Engineer: The target is bacterial large ribosomal subunit protein uL22: MEARAITRFVRLSPRKARLVADQVRGKRVEDALNILKFVPKRSASILAKTLRSAVANAEATQSVDVDRLYVKRITVDEGGMWKRFMPRAMGRATRVRKRLSHITVVVDEKE

The starting antibody Fv, numbered sequentially along each chain, is: VH: EVQLVESGGGLVQPGGSLRLSCAASGYDSHFFTIHWVRQAPGKGLEWVARVFFLKGSSSYNQKFKGRFTLSVDNSKNTAYLQMNSLRAEDTAVYYCARLAFEWWGQGTLVTVSS VL: DIQMTQSPSSLSASVGDRVTITCRSSQSNDDDNGRNTVHWYQQKPGKAPKLLIYTVSDPLSGVPSRFSGSGSGTDFTLTISSLQPEDFATYFCSQIVKGKYTFGQGTKVEIK

The predicted pose of the binder on its target:
């Protein structure tokens, strides 16, 4: 039985978030959480939170042994671009772009 | 290698209390879950309770409602089962385990008799 | 609430025999989202149980290939294809529903 969680519109570059996701894809959830704990990046914290939500969703459906859960799928989709203007010298403003991500984590008991 | 060791069993009179301990060694992470399972002499396995450390929650077999309480000490990698209002039918070997793995203790005997 | 009924309660068999043990869940068919969380355990006298098969059919690392699990819905089966002397033991199934575990009553496999 699969369970999933999604965190939408996260202020993270999809490319940077995918690098962290690759470290935990396919791993047992307990091991994945330990790996993410020691990655000193905001993306690791957000991925860990999303993973914990997926595990909690699995536990809430009540027919899943949480000890045998693994990260079946983890995807990071582009969520658009957040644009701002920053003041600069000589009365100019520079456009600053912030990428957004949608993070999906799927856990399951099957390998 | 991970080892789980139960302790705290013994002889107790009906109505009495005991606290069982389950200490883990050879494992550097905090427990994800720990279960207690009991087996009366010559009988099958009976699930008692589970603690799920990620949510800080416990789940109990309804049969033991109000009499048994789980707690944990993460600094010692130890889970506790507090058993109150003990009855003769609570006489059993009590195991701690991670049920989805090979990690079972050898068990601790609790005898409730007058 | 949920009962797991094993059959048979005991059996006698010879080395080399095929042995089949079944578990039936009392859980309703209609609301069975996690019914595939059935585990099988082996217990020898004086010892703690040990996990053989998890999630219906997946053997734990190091479990001999003669052990296999199958089933769906409410009916689950452990098969030992060619019984060996070390396989004489008591076997239990378990199921998880709503975060709670239930064990079957056990099946004792004996010589003769």

Analyst: Every structure and every change in binding here comes from computation, not measurement.

Engineer: The first mutant is heavy-chain F32H. In CDR-H1, F32 rests against the target's V29, E30 and D67. What happens?

Analyst: It is expected to hurt, so F32 stays. No reliable pose emerges for the histidine mutant. A polar ring is probably a poor match for a site that includes the hydrophobic V29.

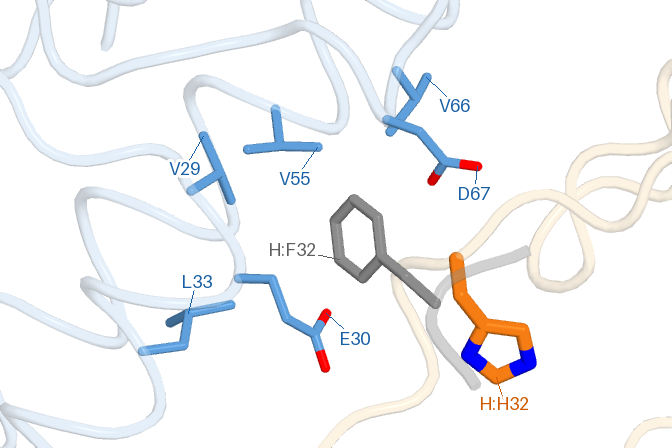
Heavy-chain F32H near target V29, E30 and D67, with the old side chain gray, the new one orange and target residues blue. Dashes in these pictures mark polar contacts in a single prediction; the discussion ignores those that don't recur across predictions.

Engineer: What about heavy-chain R98K, in CDR-H3? The arginine forms salt bridges with target E30 and D67.

Analyst: That is expected to help, and it becomes the reference. Lysine keeps both bridges, while heavy-chain A100 gains contact with target D65 and light-chain R35 with target M1. The smaller charged tip may let its neighbors settle closer.

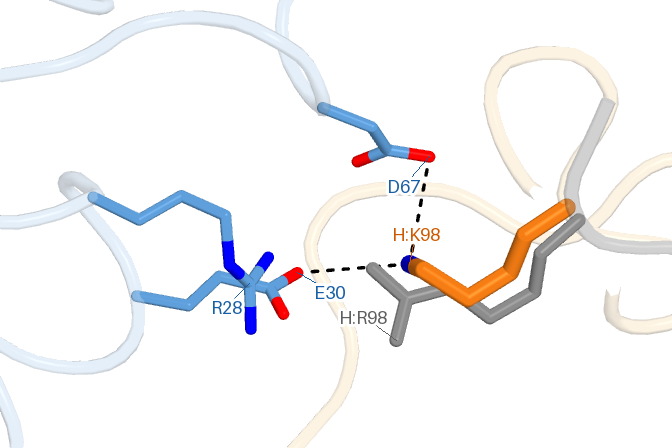
Heavy-chain R98K with target R28, E30 and D67.

Engineer: Next, heavy-chain S29G and A100S together. S29 grazes target E30 and N34. A100 lies against target D65 and R68, and its backbone hydrogen-bonds to R68.

Analyst: The pair is expected to help, and both carry forward. S100 keeps the R68 contacts and hydrogen-bonds to D65, while G29 only brushes N34. Heavy-chain Y27 now leans on E30, though light-chain R35 loses a salt bridge to target E109 and light-chain Y101 its bond to D65. A hydroxyl plausibly suits the D65 carboxylate, but neither substitution can take the credit alone.

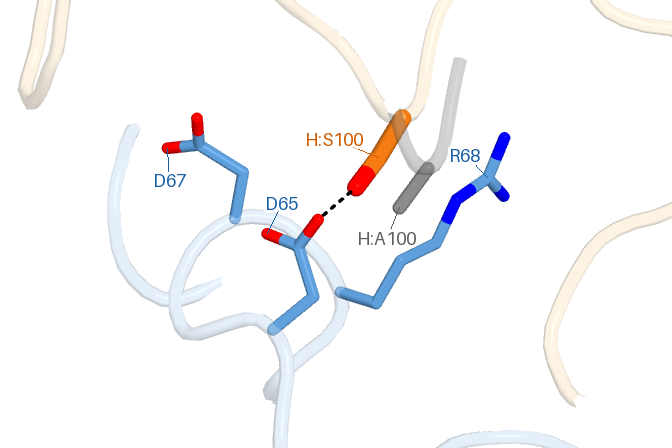
Heavy-chain A100S with target D65, D67 and R68.

Engineer: How do heavy-chain F31H and K98Q fare? F31, in CDR-H1, hardly meets target E30, while K98 bridges E30 and D67.

Analyst: They are expected to hurt badly, and both are dropped. The mutant has no dependable pose. Glutamine removes a positive charge between acidic residues, which could be costly, but the loss of F31 may matter as much or more.

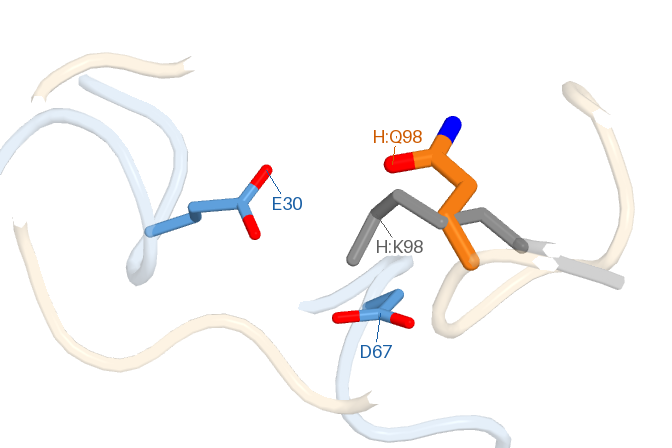
Heavy-chain K98Q, overlaid on the earlier pose, with target E30 and D67.

Engineer: Then take heavy-chain F31Q alone, replacing that ring at the edge of target E30.

Analyst: Even alone, it is expected to hurt severely, so F31 remains. Again the pose is unresolved. So faint a contact cannot explain this; my inference is that the ring supports the shape of CDR-H1. It also means the previous loss cannot simply be blamed on K98Q.

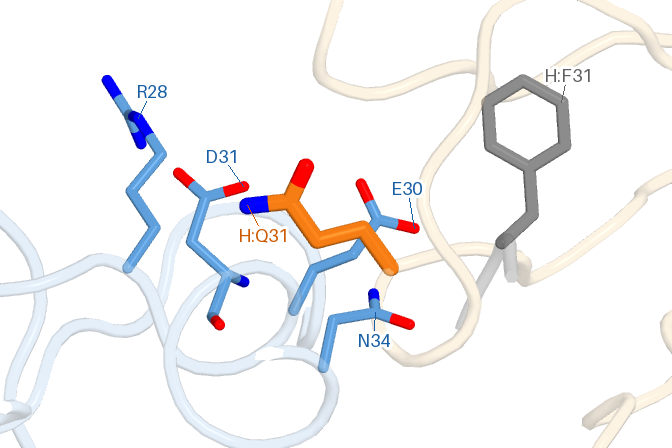
Heavy-chain F31Q, overlaid on the earlier pose, with target R28, E30, D31 and N34.

Engineer: In CDR-L1, light-chain D31 skims target T61 and Q62. What does D31S do?

Analyst: Predicted binding is about the same, and the reference stands. Serine still skims T61, and light-chain R35 regains its bridge to target E109. This peripheral position seems to have little need for a charge.

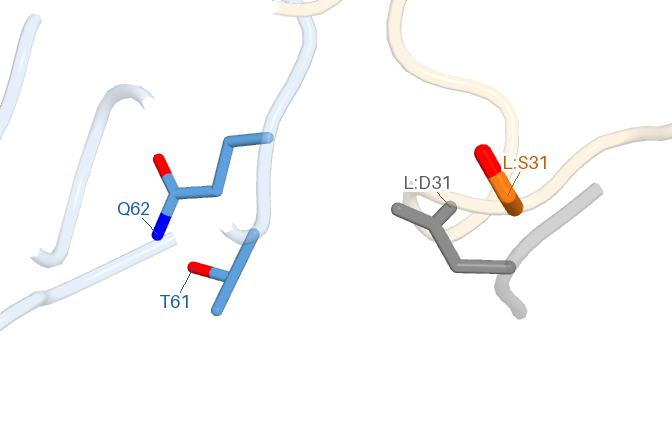
Light-chain D31S with target T61 and Q62.

Engineer: And light-chain T55Q, in CDR-L2, where the threonine only just reaches target E109?

Analyst: This one is expected to hurt and is set aside. Glutamine makes only glancing contact with target E109 and K110, which does not account for the loss. The loop may prefer a short, branched residue.

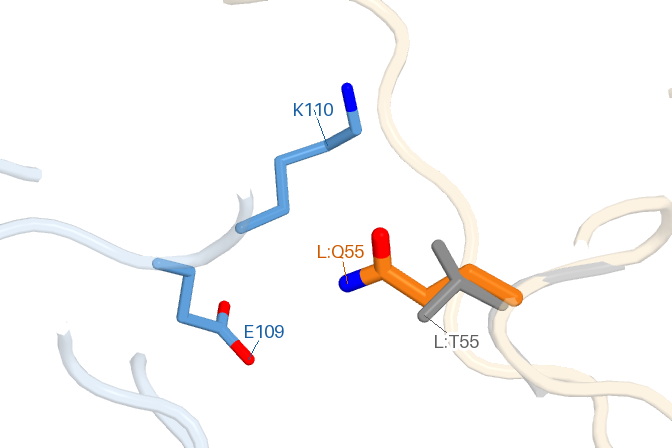
Light-chain T55Q, with the old binder overlaid on the new pose, near target E109 and K110.

Engineer: Heavy-chain F101, in CDR-H3, sits against target R28 and D67. Suppose we make F101Q.

Analyst: The substitution is expected to hurt, so we keep F101. Glutamine hydrogen-bonds to the D67 backbone, but the pose moves. Despite some gains elsewhere, heavy-chain H30 loses its hydrogen bond to target K37, and light-chain H39 its bond to target D65. The broad ring probably steadies the binder in a way the new polar contact cannot.

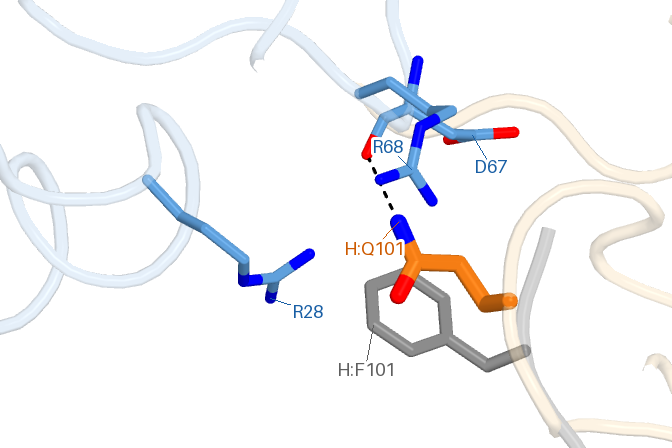
Heavy-chain F101Q with target R28, D67 and R68.

Engineer: Now heavy-chain Y27M and H30L with light-chain Y101H. Y27 rests on target E30 and hydrogen-bonds to target D31 and N34. H30 bonds to target N34 through its backbone, and both bonds to and lies against target K37. Y101 grazes target D65.

Analyst: Together they are expected to hurt, and none is kept. M27 scarcely reaches E30, while L30 and H101 have no lasting target contact. The pose shifts, and heavy-chain F32 loses its hold on target V66 and its backbone bond to E30. Stripping hydrogen-bonding groups from CDR-H1 is a likely cause, though the substitutions cannot be separated.

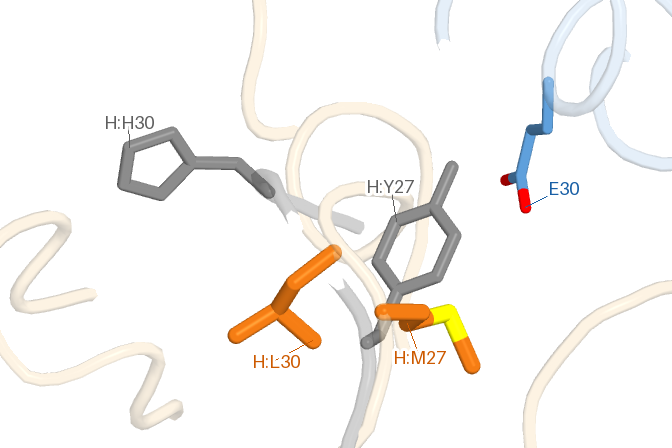
Heavy-chain H30L and Y27M, with the old binder overlaid on the new pose, near target E30.

Engineer: Consider heavy-chain R50Y with light-chain Y54K and I96L. R50, in CDR-H2, forms a salt bridge with target E59. Framework Y54 lies against target R68, and I96, in CDR-L3, against target D65.

Analyst: Little net change is expected, so the reference holds. Y50 hydrogen-bonds to E59, L96 still meets D65, and K54 touches R68 but brings like charges together. CDR-H2 gains packing on target V55 and A56, while heavy-chain H30 and S100 lose hydrogen bonds. Gains and losses may cancel, so each substitution need not be neutral.

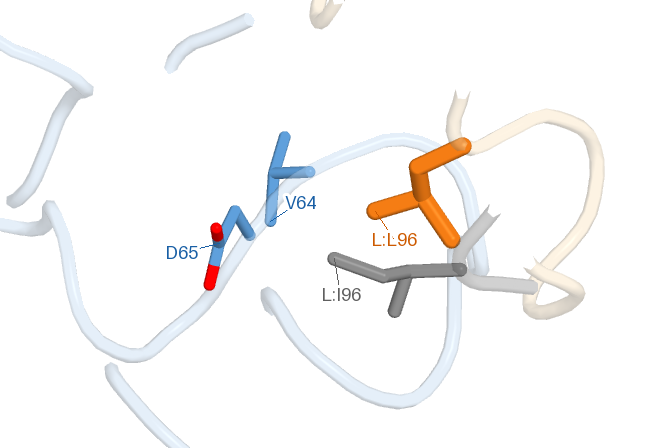
Light-chain I96L with target V64 and D65.

Engineer: Light-chain R35, in CDR-L1, has no persistent target contact in the reference. What comes of R35Q?

Analyst: It is expected to make no real difference and is not adopted. Glutamine is equally unengaged. Contacts appear elsewhere, including a salt bridge from heavy-chain K55 to target E59, without a net benefit. The arginine apparently contributes little in this reference.

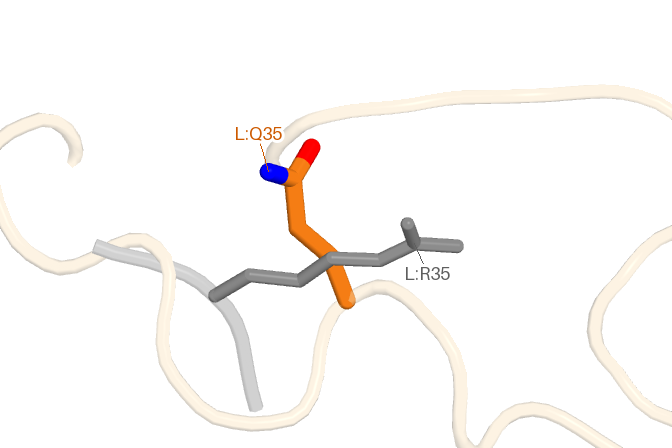
Close-up of light-chain R35Q, with no target residue near enough to draw.

Engineer: Nearby, light-chain N33 also lacks a steady partner. How about N33R?

Analyst: The prediction is essentially level, and N33 stays. Arginine reaches target M1, but a chain terminus is often mobile, so touching it may be worth little.

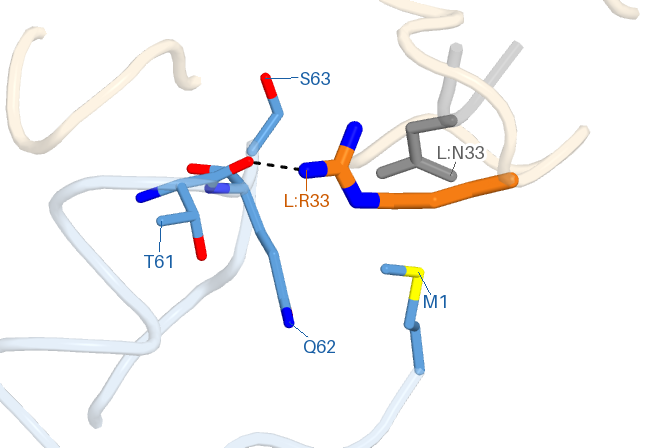
Light-chain N33R with target M1, T61, Q62 and S63.

Engineer: Back in CDR-H1, what of heavy-chain F32L? F32 now contacts target V29, E30, L33, V55 and V66, with a backbone hydrogen bond to E30.

Analyst: Leucine is expected to help, giving a new reference. It keeps the backbone bond and packs against E30, V55 and V66. Heavy-chain F52 and L54 gain contact with V55, although heavy-chain Y27 no longer leans on E30. Given the histidine result, this patch seems to want a nonpolar residue, and a smaller one may let CDR-H2 close in.

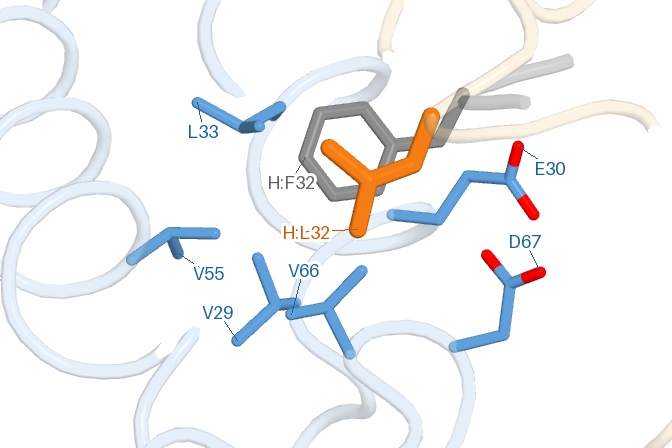
Heavy-chain F32L with target V29, E30, L33, V55, V66 and D67.

Engineer: Next is heavy-chain S100R. The serine hydrogen-bonds to target D65, rests on target R68 and bonds to it through the backbone.

Analyst: Arginine is expected to hurt, so serine is retained. Those contacts disappear, the new charge sits close to R68, and heavy-chain F101 comes off target D67. Despite the nearby acids, bulk and charge repulsion probably make this a place for a small, neutral residue.

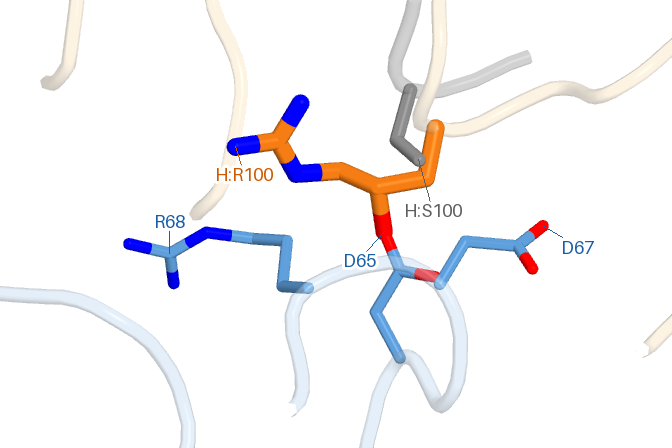
Heavy-chain S100R with target D65, D67 and R68.

Engineer: And heavy-chain F31N? The phenylalanine still only brushes target E30.

Analyst: It is expected to hurt a great deal and is discarded. No trustworthy pose is found. Every mutant with a polar residue here behaves this way, which fits a structural role for the ring without proving one.

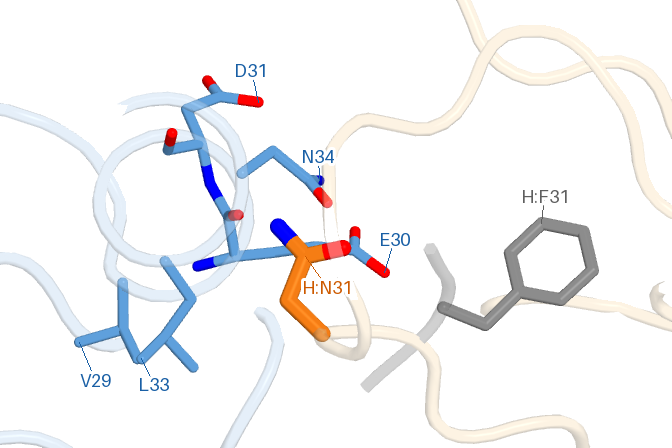
Heavy-chain F31N, overlaid on the earlier pose, with target V29, E30, D31, L33 and N34.

Engineer: What about light-chain I96N alone, where isoleucine lies against target D65?

Analyst: This is expected to help, and the mutant takes over as the reference. Asparagine has no steady target contact, though heavy-chain K98 gains packing on target D67. The contacts offer little explanation. Perhaps removing a hydrophobic group from beside the D65 carboxylate eases the cost of burying that charge.

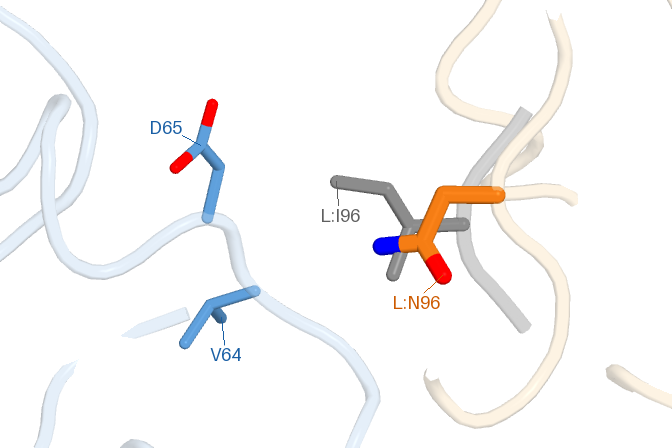
Light-chain I96N with target V64 and D65.

Engineer: Now heavy-chain L54I and K98R with light-chain D31S. L54, in CDR-H2, rests on target R52 and V55. K98 bridges target E30 and D67 and packs against D67, while light-chain D31 has no stable contact.

Analyst: The combination is expected to help, and all are kept. I54 holds the same partners, R98 bridges only E30, and S31 stays free. Heavy-chain K55 gains contact with target A56, L99 with E30, and the S100 backbone with D67. Heavy-chain F101 loses target R28 and R68, and light-chain Y54 its hydrogen bond to R68. The loops may seat better overall, but no single substitution earns the credit. Lysine was favored at 98 earlier, so arginine's return may depend on context or be outweighed by its companions.

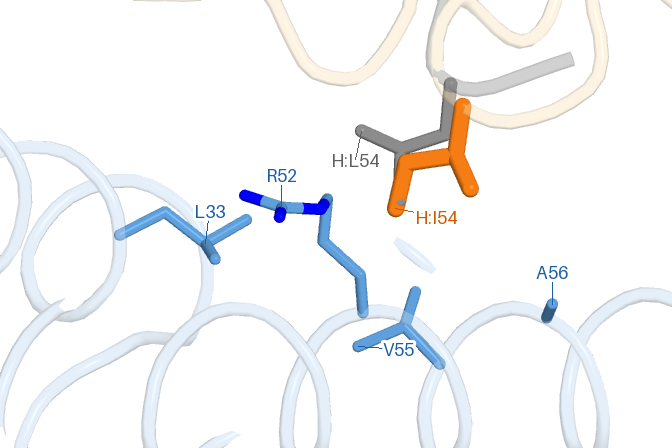
Heavy-chain L54I with target L33, R52, V55 and A56.

Engineer: Which design comes out best overall?

Analyst: That last mutant, which has a confidently modelled interface and is predicted to bind far better than the start. It carries heavy-chain S29G, F32L, L54I and A100S, plus light-chain D31S and I96N: VH: EVQLVESGGGLVQPGGSLRLSCAASGYDGHFLTIHWVRQAPGKGLEWVARVFFIKGSSSYNQKFKGRFTLSVDNSKNTAYLQMNSLRAEDTAVYYCARLSFEWWGQGTLVTVSS VL: DIQMTQSPSSLSASVGDRVTITCRSSQSNDSDNGRNTVHWYQQKPGKAPKLLIYTVSDPLSGVPSRFSGSGSGTDFTLTISSLQPEDFATYFCSQNVKGKYTFGQGTKVEIK

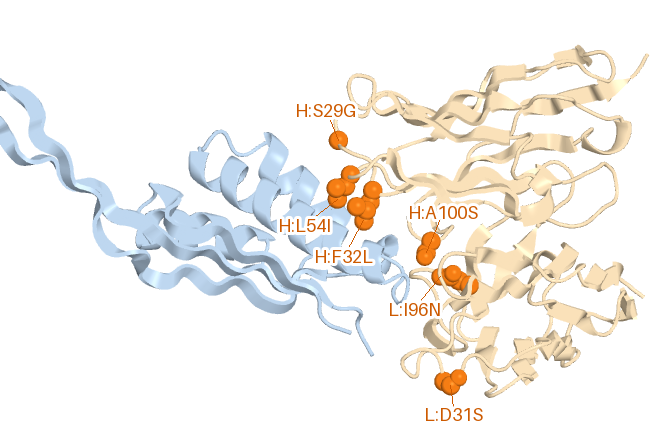
The whole final complex, with the target pale blue, the binder pale orange and side chains that differ from the start as orange spheres.

Engineer: So what does this target want from a binder?

Analyst: The predictions favor an interface carried mainly by the heavy chain. Nonpolar heavy-chain L32, F52 and I54 cover the helical patch around target V29, V55 and V66, with leucine preferred at 32. The surrounding acids are met by a positive residue at heavy-chain 98 for E30, R50 for E59, T33 for D67 and a small serine at 100 for D65. Heavy-chain Y27 and H30 engage target N34 and K37. On the light chain, Y54 rests on target R68, asparagine is favored over isoleucine at 96, and the CDR-L1 positions tried are tolerant.

The predictions disfavor histidine at heavy-chain 32, arginine at heavy-chain 100, and glutamine at heavy-chain 101 or light-chain 55. Above all, they favor keeping heavy-chain F31 over any polar replacement tried, however little of the target it touches.